Mutating an antibody Fv against a short chain dehydrogenase from Bacteroidota

Target, possibly just one domain of the enzyme: MKSALITGANNSIGFEVARALLKRGYFVFLGSRNLENGLKAVEKLKSDGLTKVEAVQLDVTDEFSIKAAHEH

Starting antibody: VH: QVQLQQSGAELVRPGTSVKMSCKAAGYTSTNDYLGWIKQRPGHGLEWIGDIDVKYGSVNYNEKFKVKATLTADTSSVTAYMQLSSLTSEDSAIYYCTRTVVRMFEYWGQGTLVTVSA VL: DIVMTQSPSSLAMSVGQKVTLSCKSSQSLRAIGSNANLLAWYQQKPGQSPKMLVYFASKRYSGVPDRFIGSGSGTDFTLTISSVQAEDLADYFCQQFYGDTLTFGAGTKLELK

A model of the two together, with the target as the first chain:
Amino acid sequence: MKSALITGANNSIGFEVARALLKRGYFVFLGSRNLENGLKAVEKLKSDGLTKVEAVQLDVTDEFSIKAAHEH
Amino acid sequence: QVQLQQSGAELVRPGTSVKMSCKAAGYTSTNDYLGWIKQRPGHGLEWIGDIDVKYGSVNYNEKFKVKATLTADTSSVTAYMQLSSLTSEDSAIYYCTRTVVRMFEYWGQGTLVTVSA
Amino acid sequence: DIVMTQSPSSLAMSVGQKVTLSCKSSQSLRAIGSNANLLAWYQQKPGQSPKMLVYFASKRYSGVPDRFIGSGSGTDFTLTISSVQAEDLADYFCQQFYGDTLTFGAGTKLELK
Repeated sequence: MKSALITGANNSIGFEVARALLKRGYFVFLGSRNLENGLKAVEKLKSDGLTKVEAVQLDVTDEFSIKAAHEH
Repeated sequence: QVQLQQSGAELVRPGTSVKMSCKAAGYTSTNDYLGWIKQRPGHGLEWIGDIDVKYGSVNYNEKFKVKATLTADTSSVTAYMQLSSLTSEDSAIYYCTRTVVRMFEYWGQGTLVTVSA
Repeated sequence: DIVMTQSPSSLAMSVGQKVTLSCKSSQSLRAIGSNANLLAWYQQKPGQSPKMLVYFASKRYSGVPDRFIGSGSGTDFTLTISSVQAEDLADYFCQQFYGDTLTFGAGTKLELK
């Protein structure tokens, strides 16, 4: 199985791309600059039974990063 | 900071089962998975599986799907792993991890399981 | 499953030397839809739990010294320690998170000469 990492998943086009990949059996990482919005998108997909999905933070340089718990 | 506190060492006989726990404390996100990693001397690290504590969904390494059962208690943020039909091959240190983006950000202190006749 | 091959299996070095550790995957770890490589590096000192050093192949985790440099793409990855310190004596593991089953390399043991 393959993993995809896409941006803009909290908008309608990116969200539907994520949904399509999930239905095809991919694990999908949803990138967003506002992690909270990414988490909301993930919750919507999981409530629809599409569970192989997780939000990931984009930093100010549009690079993917882990939002470390100690930085809050 | 996230801290993972695992249950104590287990000395058990072949053919029995053991259940261990991992309690997450501290600052967490709503999308945290708690995972389990096996380490035997000379055998490196093996991912067993992980569980989404909030939604209860589990990902298993197929190799461990019969051996291990993962459960969680959302209110206490505690993950459990039960190992069944124990053999000497199950003697190992078992680490609990906080899994983020399928990587292992935080690790517990480990639970040593010794299976001895 | 994606096989992760690390080399060398062990390496002896002196403090201050540059060390390069290799990790190769049986298939590309480049995520679909981006340039991100889904590989992490971990350090395990004797008697301790592993700790994350590098994620997405090249990003240092919070608190990791600048001497730890991850690089590579596709199937070939390296972890470089630009000037090894005594506290860097440990086992180093790479891990892929591209596949459904998460897998580690067998590790590289870094020892004092």

In the starting model, VL loops lie along the target's N-terminal strand, around Ser3 and Leu5. The third VH loop covers target Phe27, Phe29, Val56 and Ile66, while the second meets Glu43 and Lys46 on a target helix. The structures here are modelled, so every effect on binding is a prediction, not a measurement.

Antibody residues are marked VH or VL, and unmarked residues belong to the target. Numbering is sequential along each chain, with no antibody scheme. Each variant is compared with the parent, the best design so far.

1. What happens on mutating VL tyrosine 61 to alanine? The variant is predicted to bind worse and is dropped. VL Tyr61 has no steady contact with the target, yet without it the model finds no reliable binding arrangement. The ring may support the antibody's own structure, but the contacts do not explain the loss.

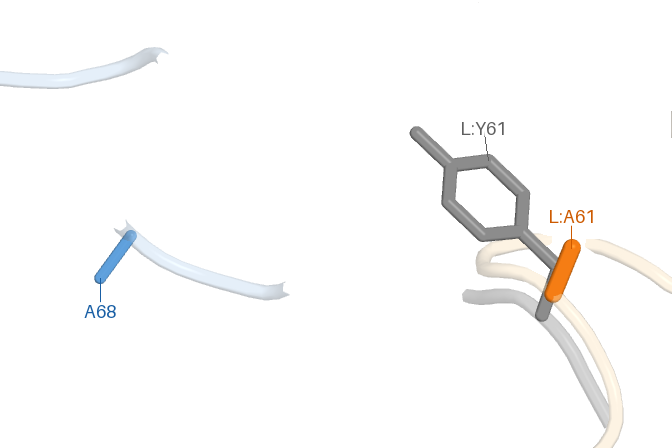
VL tyrosine 61 to alanine near target Ala68, with the old side chain gray, the new one orange and the target blue. The close-ups each come from a single predicted structure, whose polar contacts are dashed; only those that persist from model to model count as bonds in the text.

2. How does VH threonine 30 to lysine fare together with VH glutamate 105 to aspartate? The modelled interaction gets stronger, and this variant becomes the parent. VH Thr30 only grazes Leu39, and the lysine finds no steady partner. The shorter acid at VH 105 brushes Ile66 and Lys67 instead of Ile66 and Ala68, while VH Tyr33 gains packing against Glu54. These small shifts offer no clear cause, and neither mutation can take the credit alone.

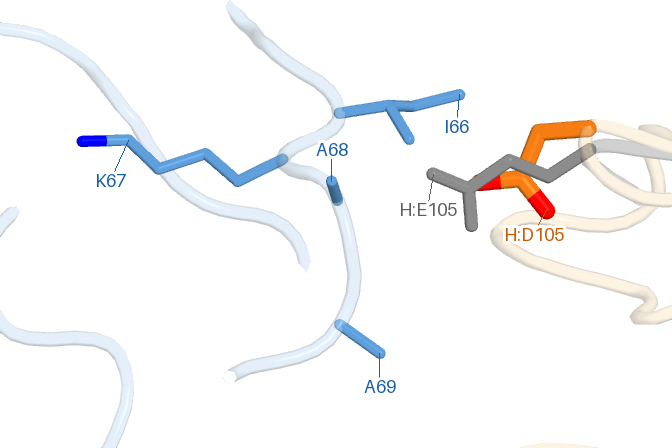
VH glutamate 105 to aspartate, with target Ile66, Lys67, Ala68 and Ala69.

3. What does VL lysine 59 to arginine do? It is predicted to be neutral, so the parent stays. The lysine forms salt bridges with Asp59 and Glu63 and lies against Phe64 and Ser65. Arginine trades all this for a hydrogen bond to the Phe64 backbone. Keeping a charge need not keep its pairings, and these particular salt bridges appear replaceable.

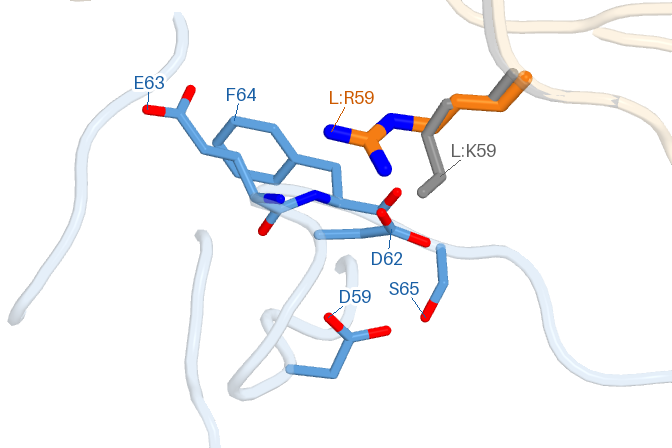
VL lysine 59 to arginine, with target Asp59, Asp62, Glu63, Phe64 and Ser65.

4. What comes of VH tyrosine 55 to arginine plus VL isoleucine 32 to valine? Predicted binding is about the same, and neither is kept. Arginine still rests against Lys46 and adds a salt bridge to Glu43. Valine, one carbon smaller than isoleucine, retains the packing on Lys2, Ser3, Ala4 and Tyr26 and the backbone hydrogen bonds to Ser3 and Leu5. Elsewhere, VL Leu38 gains Phe29 and VH Tyr33 loses Glu54, so gains and losses may cancel.

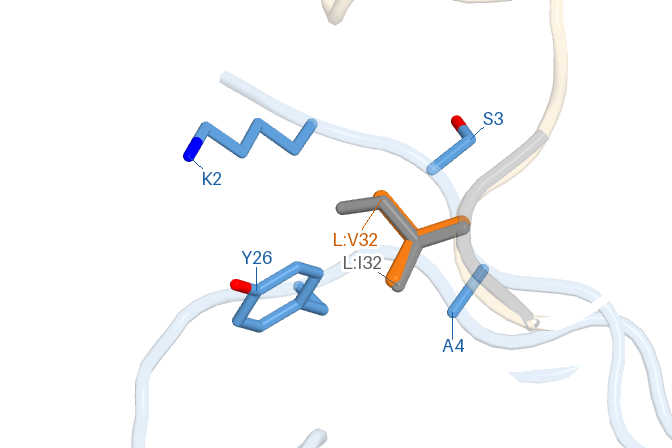
VL isoleucine 32 to valine, with target Lys2, Ser3, Ala4 and Tyr26.

5. How does the interface respond to VH valine 100 to phenylalanine? The modelled interaction gets weaker, and the valine stays. It packs against Ile66, whereas the ring leaves that partner and only skims Glu54 and Ala55. VH Asn31 picks up Glu54, but VL contacts with Leu5, Phe64 and Ser65 are lost. The larger side chain probably does not fit and displaces its neighbours.

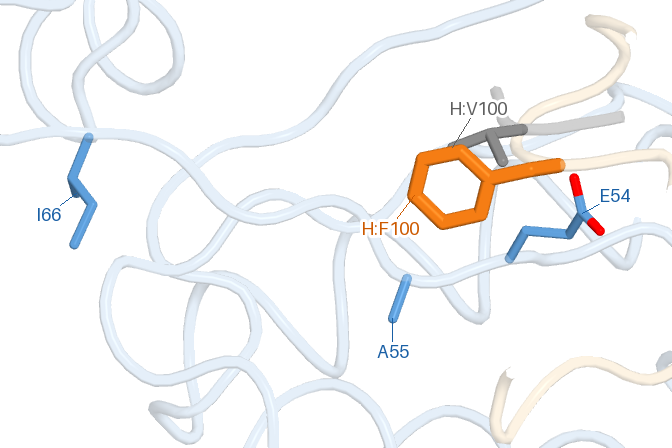
VH valine 100 to phenylalanine, with target Glu54, Ala55 and Ile66.

6. What about VH tyrosine 27 to leucine with VH arginine 98 to phenylalanine? The pair is predicted to be strongly deleterious and is discarded. In the parent, VH Tyr27 leans on Ala69, and VH Arg98 lightly touches Lys67 and Ala69. The variant yields no trustworthy complex to inspect. An arginine at the base of the third VH loop often helps shape it, which could matter here, but the two mutations are not separated.

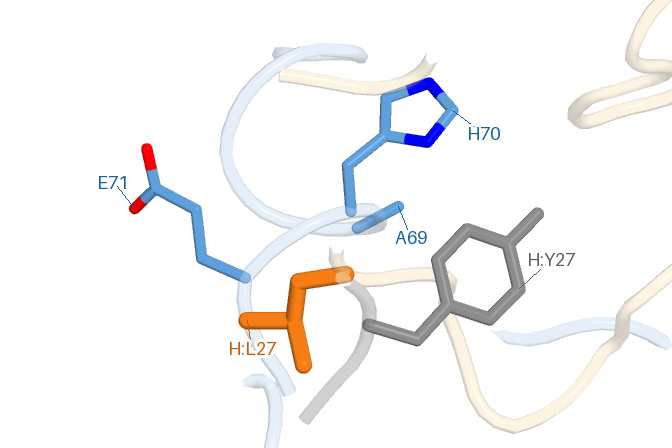
VH tyrosine 27 to leucine, with target Ala69, His70 and Glu71.

7. What follows from VL tyrosine 98 to leucine and VL aspartate 100 to serine? The modelled interaction is essentially unchanged, and the parent stands. Leucine keeps the tyrosine's packing on Lys2 and its main-chain hydrogen bonds to Ser3, and also packs on Ser3. Serine rests on Met1 as aspartate does, and VL Ala31 gains contact with Leu5. Neither the ring nor the negative charge seems essential.

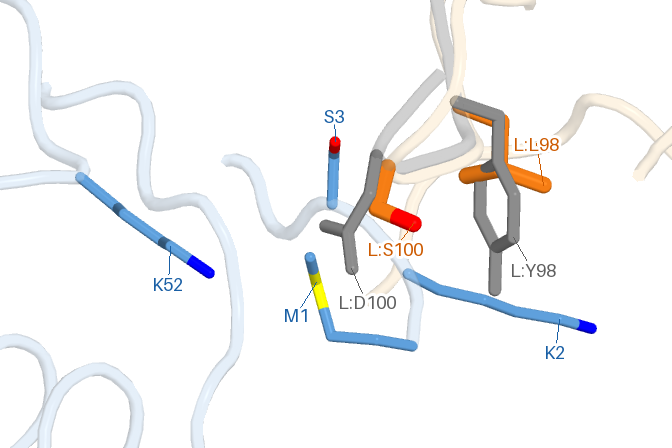
VL tyrosine 98 to leucine and VL aspartate 100 to serine, with target Met1, Lys2, Ser3 and Lys52.

8. What is the effect of VL tyrosine 55 to leucine? This framework mutation is predicted to be neutral and is not adopted. Leucine still covers Ser65 and Ile66 but cannot make the tyrosine's hydrogen bond to the Ile66 backbone. Other packing reshuffles, with VL Ala36 replacing VL Lys59 against Phe64, for example. Nonpolar cover may be enough here.

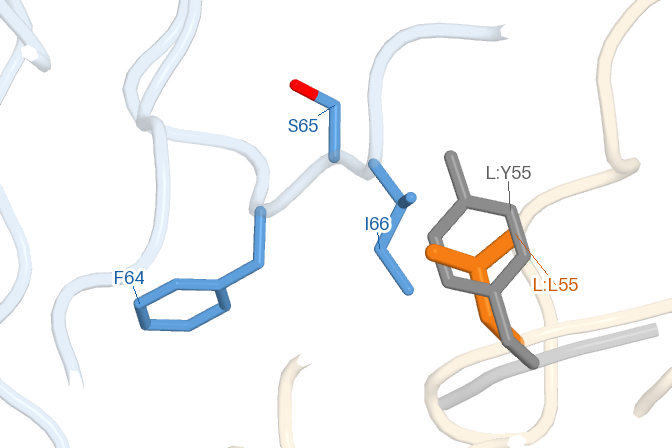
VL tyrosine 55 to leucine, with target Phe64, Ser65 and Ile66.

9. How does VL tyrosine 98 to glycine turn out? The variant is predicted to bind better and is the new parent. Glycine gives up the packing on Lys2, keeps the hydrogen bonds to Ser3 and adds a backbone-to-backbone bond with Lys2. VL Gln27 now bonds to the Met1 backbone, and VL Ile32 and VL Leu38 pack on Met1, although VL Ile32 loses Lys2. Removing the side chain, rather than swapping it for leucine, plausibly lets the target's N-terminus settle closer.

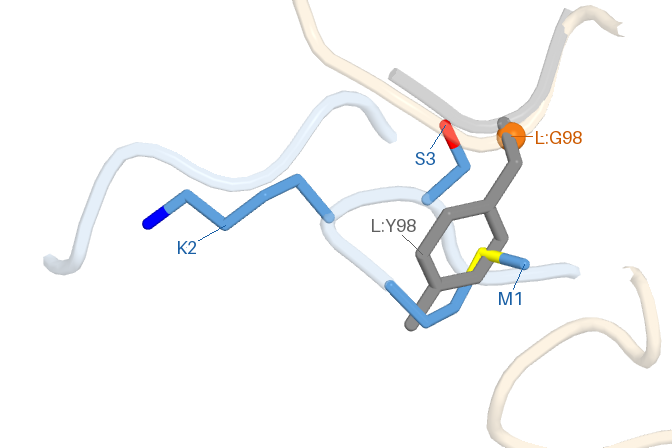
VL tyrosine 98 to glycine, with target Met1, Lys2 and Ser3.

10. What results from VH tyrosine 27 to valine? Predicted binding hardly moves, so the tyrosine is retained. Valine makes no steady contact where the ring reaches Ala69, and VH Tyr106 loses its hydrogen bond to that residue's backbone. This edge seems to contribute little. That points toward VH Arg98 as the sensitive position in variant 6, though leucine at VH 27 is untested alone.

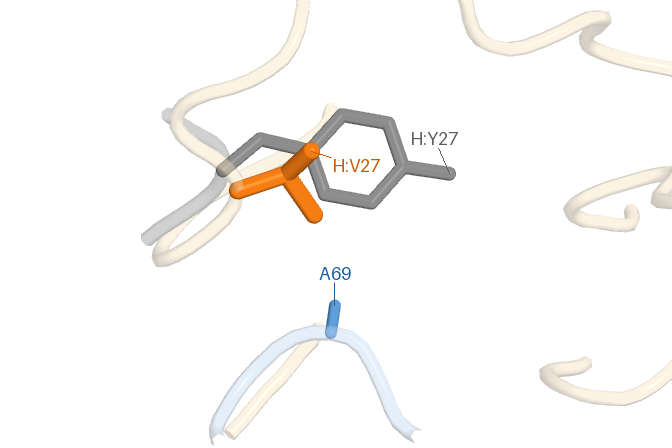
VH tyrosine 27 to valine, with target Ala69.

11. How do VL tyrosine 55 to phenylalanine and VL serine 62 to isoleucine act together? They are predicted to be deleterious and are left behind. Phenylalanine keeps Ser65 and Ile66 but loses the hydrogen bond. Isoleucine reaches Ala68, where serine has no steady contact, while VH Val2 and VH Arg98 come off Ala69. Leucine at VL 55 loses the same bond with no predicted cost, so that is unlikely to be the whole explanation. The added bulk at VL 62 may contribute.

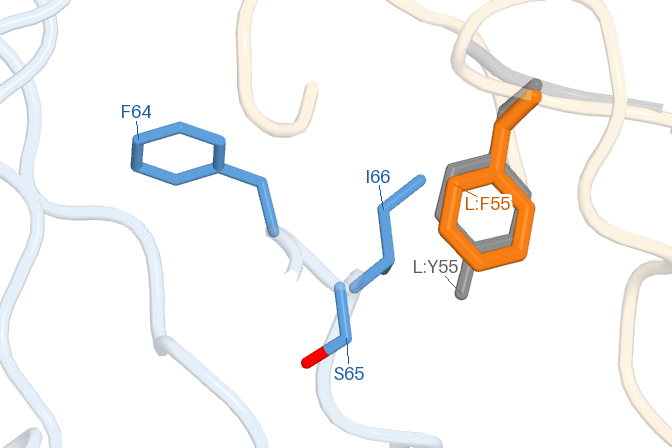
VL tyrosine 55 to phenylalanine, with target Phe64, Ser65 and Ile66.

12. Where does VL alanine 31 to threonine lead? The variant is predicted to bind worse, and alanine remains. Threonine keeps the packing on Leu5 and adds a hydrogen bond to its backbone. However, VL Gln27 loses its bond to Met1, and VH Tyr106 loses both its bond and its packing with Ala69. The branched side chain may shift the whole fit at a cost that outweighs the local gain.

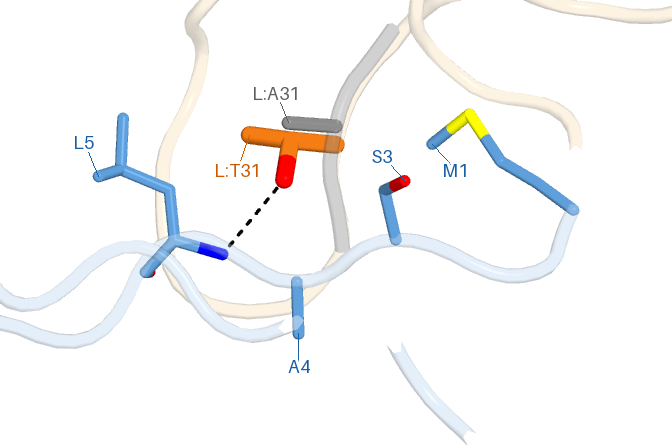
VL alanine 31 to threonine, with target Met1, Ser3, Ala4 and Leu5.

13. What happens with VL isoleucine 32 to valine and VL glycine 98 to tyrosine? The modelled interaction weakens, and the parent is kept. Valine preserves the backbone bonds to Ser3 and Leu5 but touches Lys2 instead of Met1. Tyrosine packs on Lys2 in place of bonding to its backbone, and VL Gln27 and VL Leu38 both lose Met1. This largely undoes the gains in contact from variant 9, making tyrosine the likelier cause, though valine may share it.

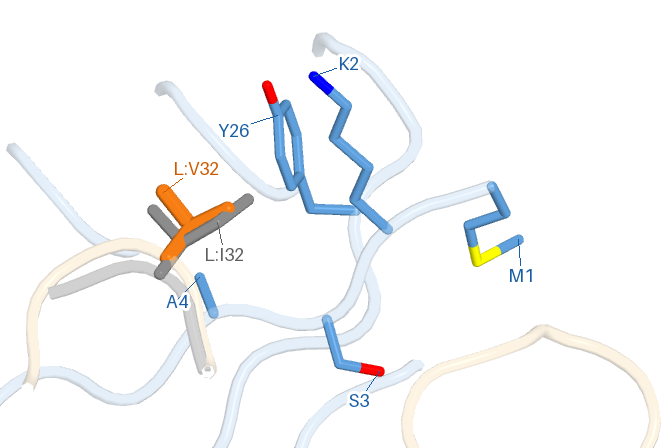
VL isoleucine 32 to valine, with target Met1, Lys2, Ser3, Ala4 and Tyr26.

14. What difference does VL glycine 33 to asparagine make? It is predicted to be neutral and is not carried forward. Glycine just brushes Leu5, while asparagine hydrogen-bonds to its backbone. The cost of taking the amide out of water, or of stiffening the loop, may offset that bond.

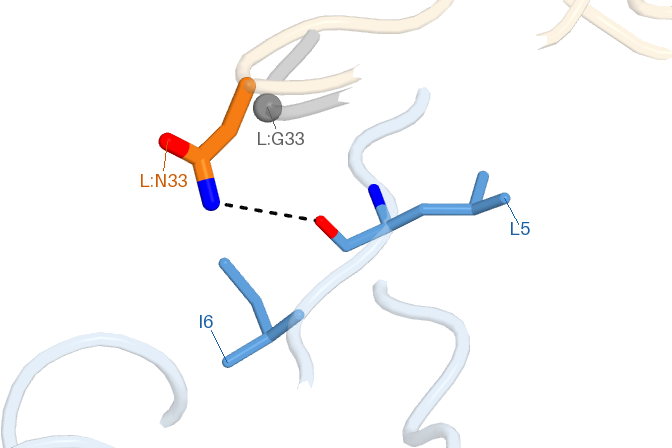
VL glycine 33 to asparagine, with target Leu5 and Ile6.

15. How does VH asparagine 31 to glutamine fare? The mutation is predicted to be beneficial and joins the parent. Asparagine makes only glancing contact with Leu39 and Glu43. Glutamine, one methylene longer, packs on Leu39, Glu54 and Ala55 and hydrogen-bonds to the Ala55 backbone. Beside it, VH Lys30 now forms a salt bridge with Glu36 and packs on Leu39, although VL Phe97 loses Phe29. The extra reach appears to engage the target's helix and strand together.

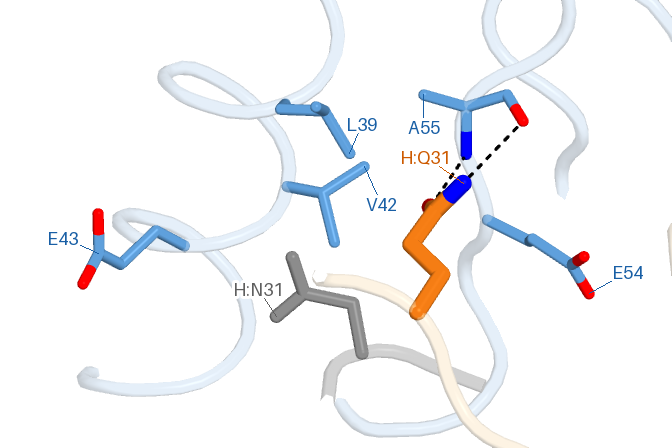
VH asparagine 31 to glutamine, with target Leu39, Val42, Glu43, Glu54 and Ala55.

16. What comes of VH arginine 102 to proline? The variant is predicted to bind much worse and is set aside. The long arginine side chain lies against Phe27 and Phe29, while with proline no convincing complex emerges. Proline lacks that reach and restricts the backbone, so it may both uncover the rings and distort the loop.

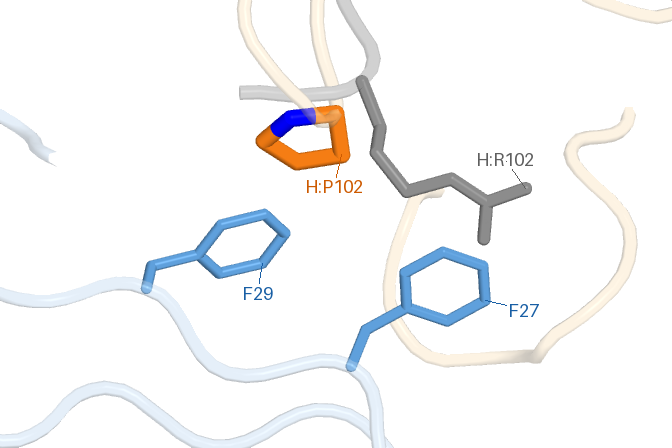
VH arginine 102 to proline, laid onto the parent's pose, with target Phe27 and Phe29.

The best design is variant 15, carrying VH Lys30, VH Gln31, VH Asp105 and VL Gly98. It is predicted to bind far better than the starting antibody, with moderate confidence in the modelled interface.

Final sequence: VH: QVQLQQSGAELVRPGTSVKMSCKAAGYTSKQDYLGWIKQRPGHGLEWIGDIDVKYGSVNYNEKFKVKATLTADTSSVTAYMQLSSLTSEDSAIYYCTRTVVRMFDYWGQGTLVTVSA VL: DIVMTQSPSSLAMSVGQKVTLSCKSSQSLRAIGSNANLLAWYQQKPGQSPKMLVYFASKRYSGVPDRFIGSGSGTDFTLTISSVQAEDLADYFCQQFGGDTLTFGAGTKLELK

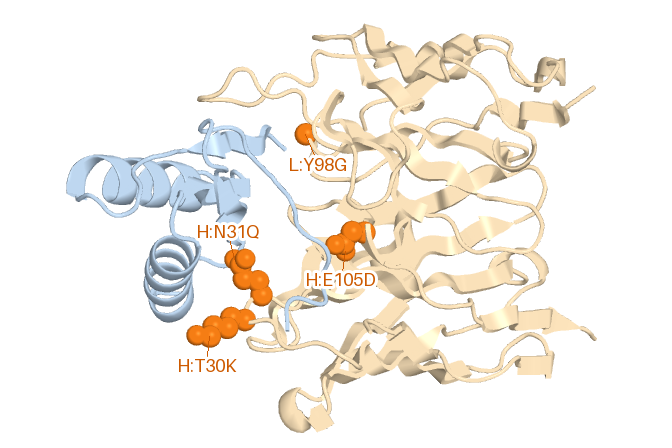
The final complex, with the target pale blue, the antibody pale orange and the side chains that differ from the start as orange spheres.

Against this target, the predictions favor close backbone pairing with the N-terminal strand, through VL Ile32 and VL 98. Glycine does best among the residues tried at VL 98, and alanine is preferred to threonine at VL 31. On the hydrophobic patch, they favor compact valine at VH 100 against Ile66 and the long VH Arg102 across Phe27 and Phe29. Between them, VH Val101, never mutated here, touches Phe29, Val56 and Ile66. VL 55 covers Ser65 and Ile66 about equally well as tyrosine or leucine.

Toward the helix, the predictions favor glutamine at VH 31, long enough to reach the Ala55 backbone. Complementary charges lie nearby, pairing VH Lys30 with Glu36, VH Lys54 with Glu43 and VH Asp52 with Lys46, though none is tested alone.

The models argue against a bulky ring at VH 100, proline at VH 102 and alanine at VL 61, and suggest caution with VH Arg98 and VL Ser62. An added hydrogen bond or salt bridge is not enough by itself: it seems to help predicted binding only when the surrounding fit is preserved.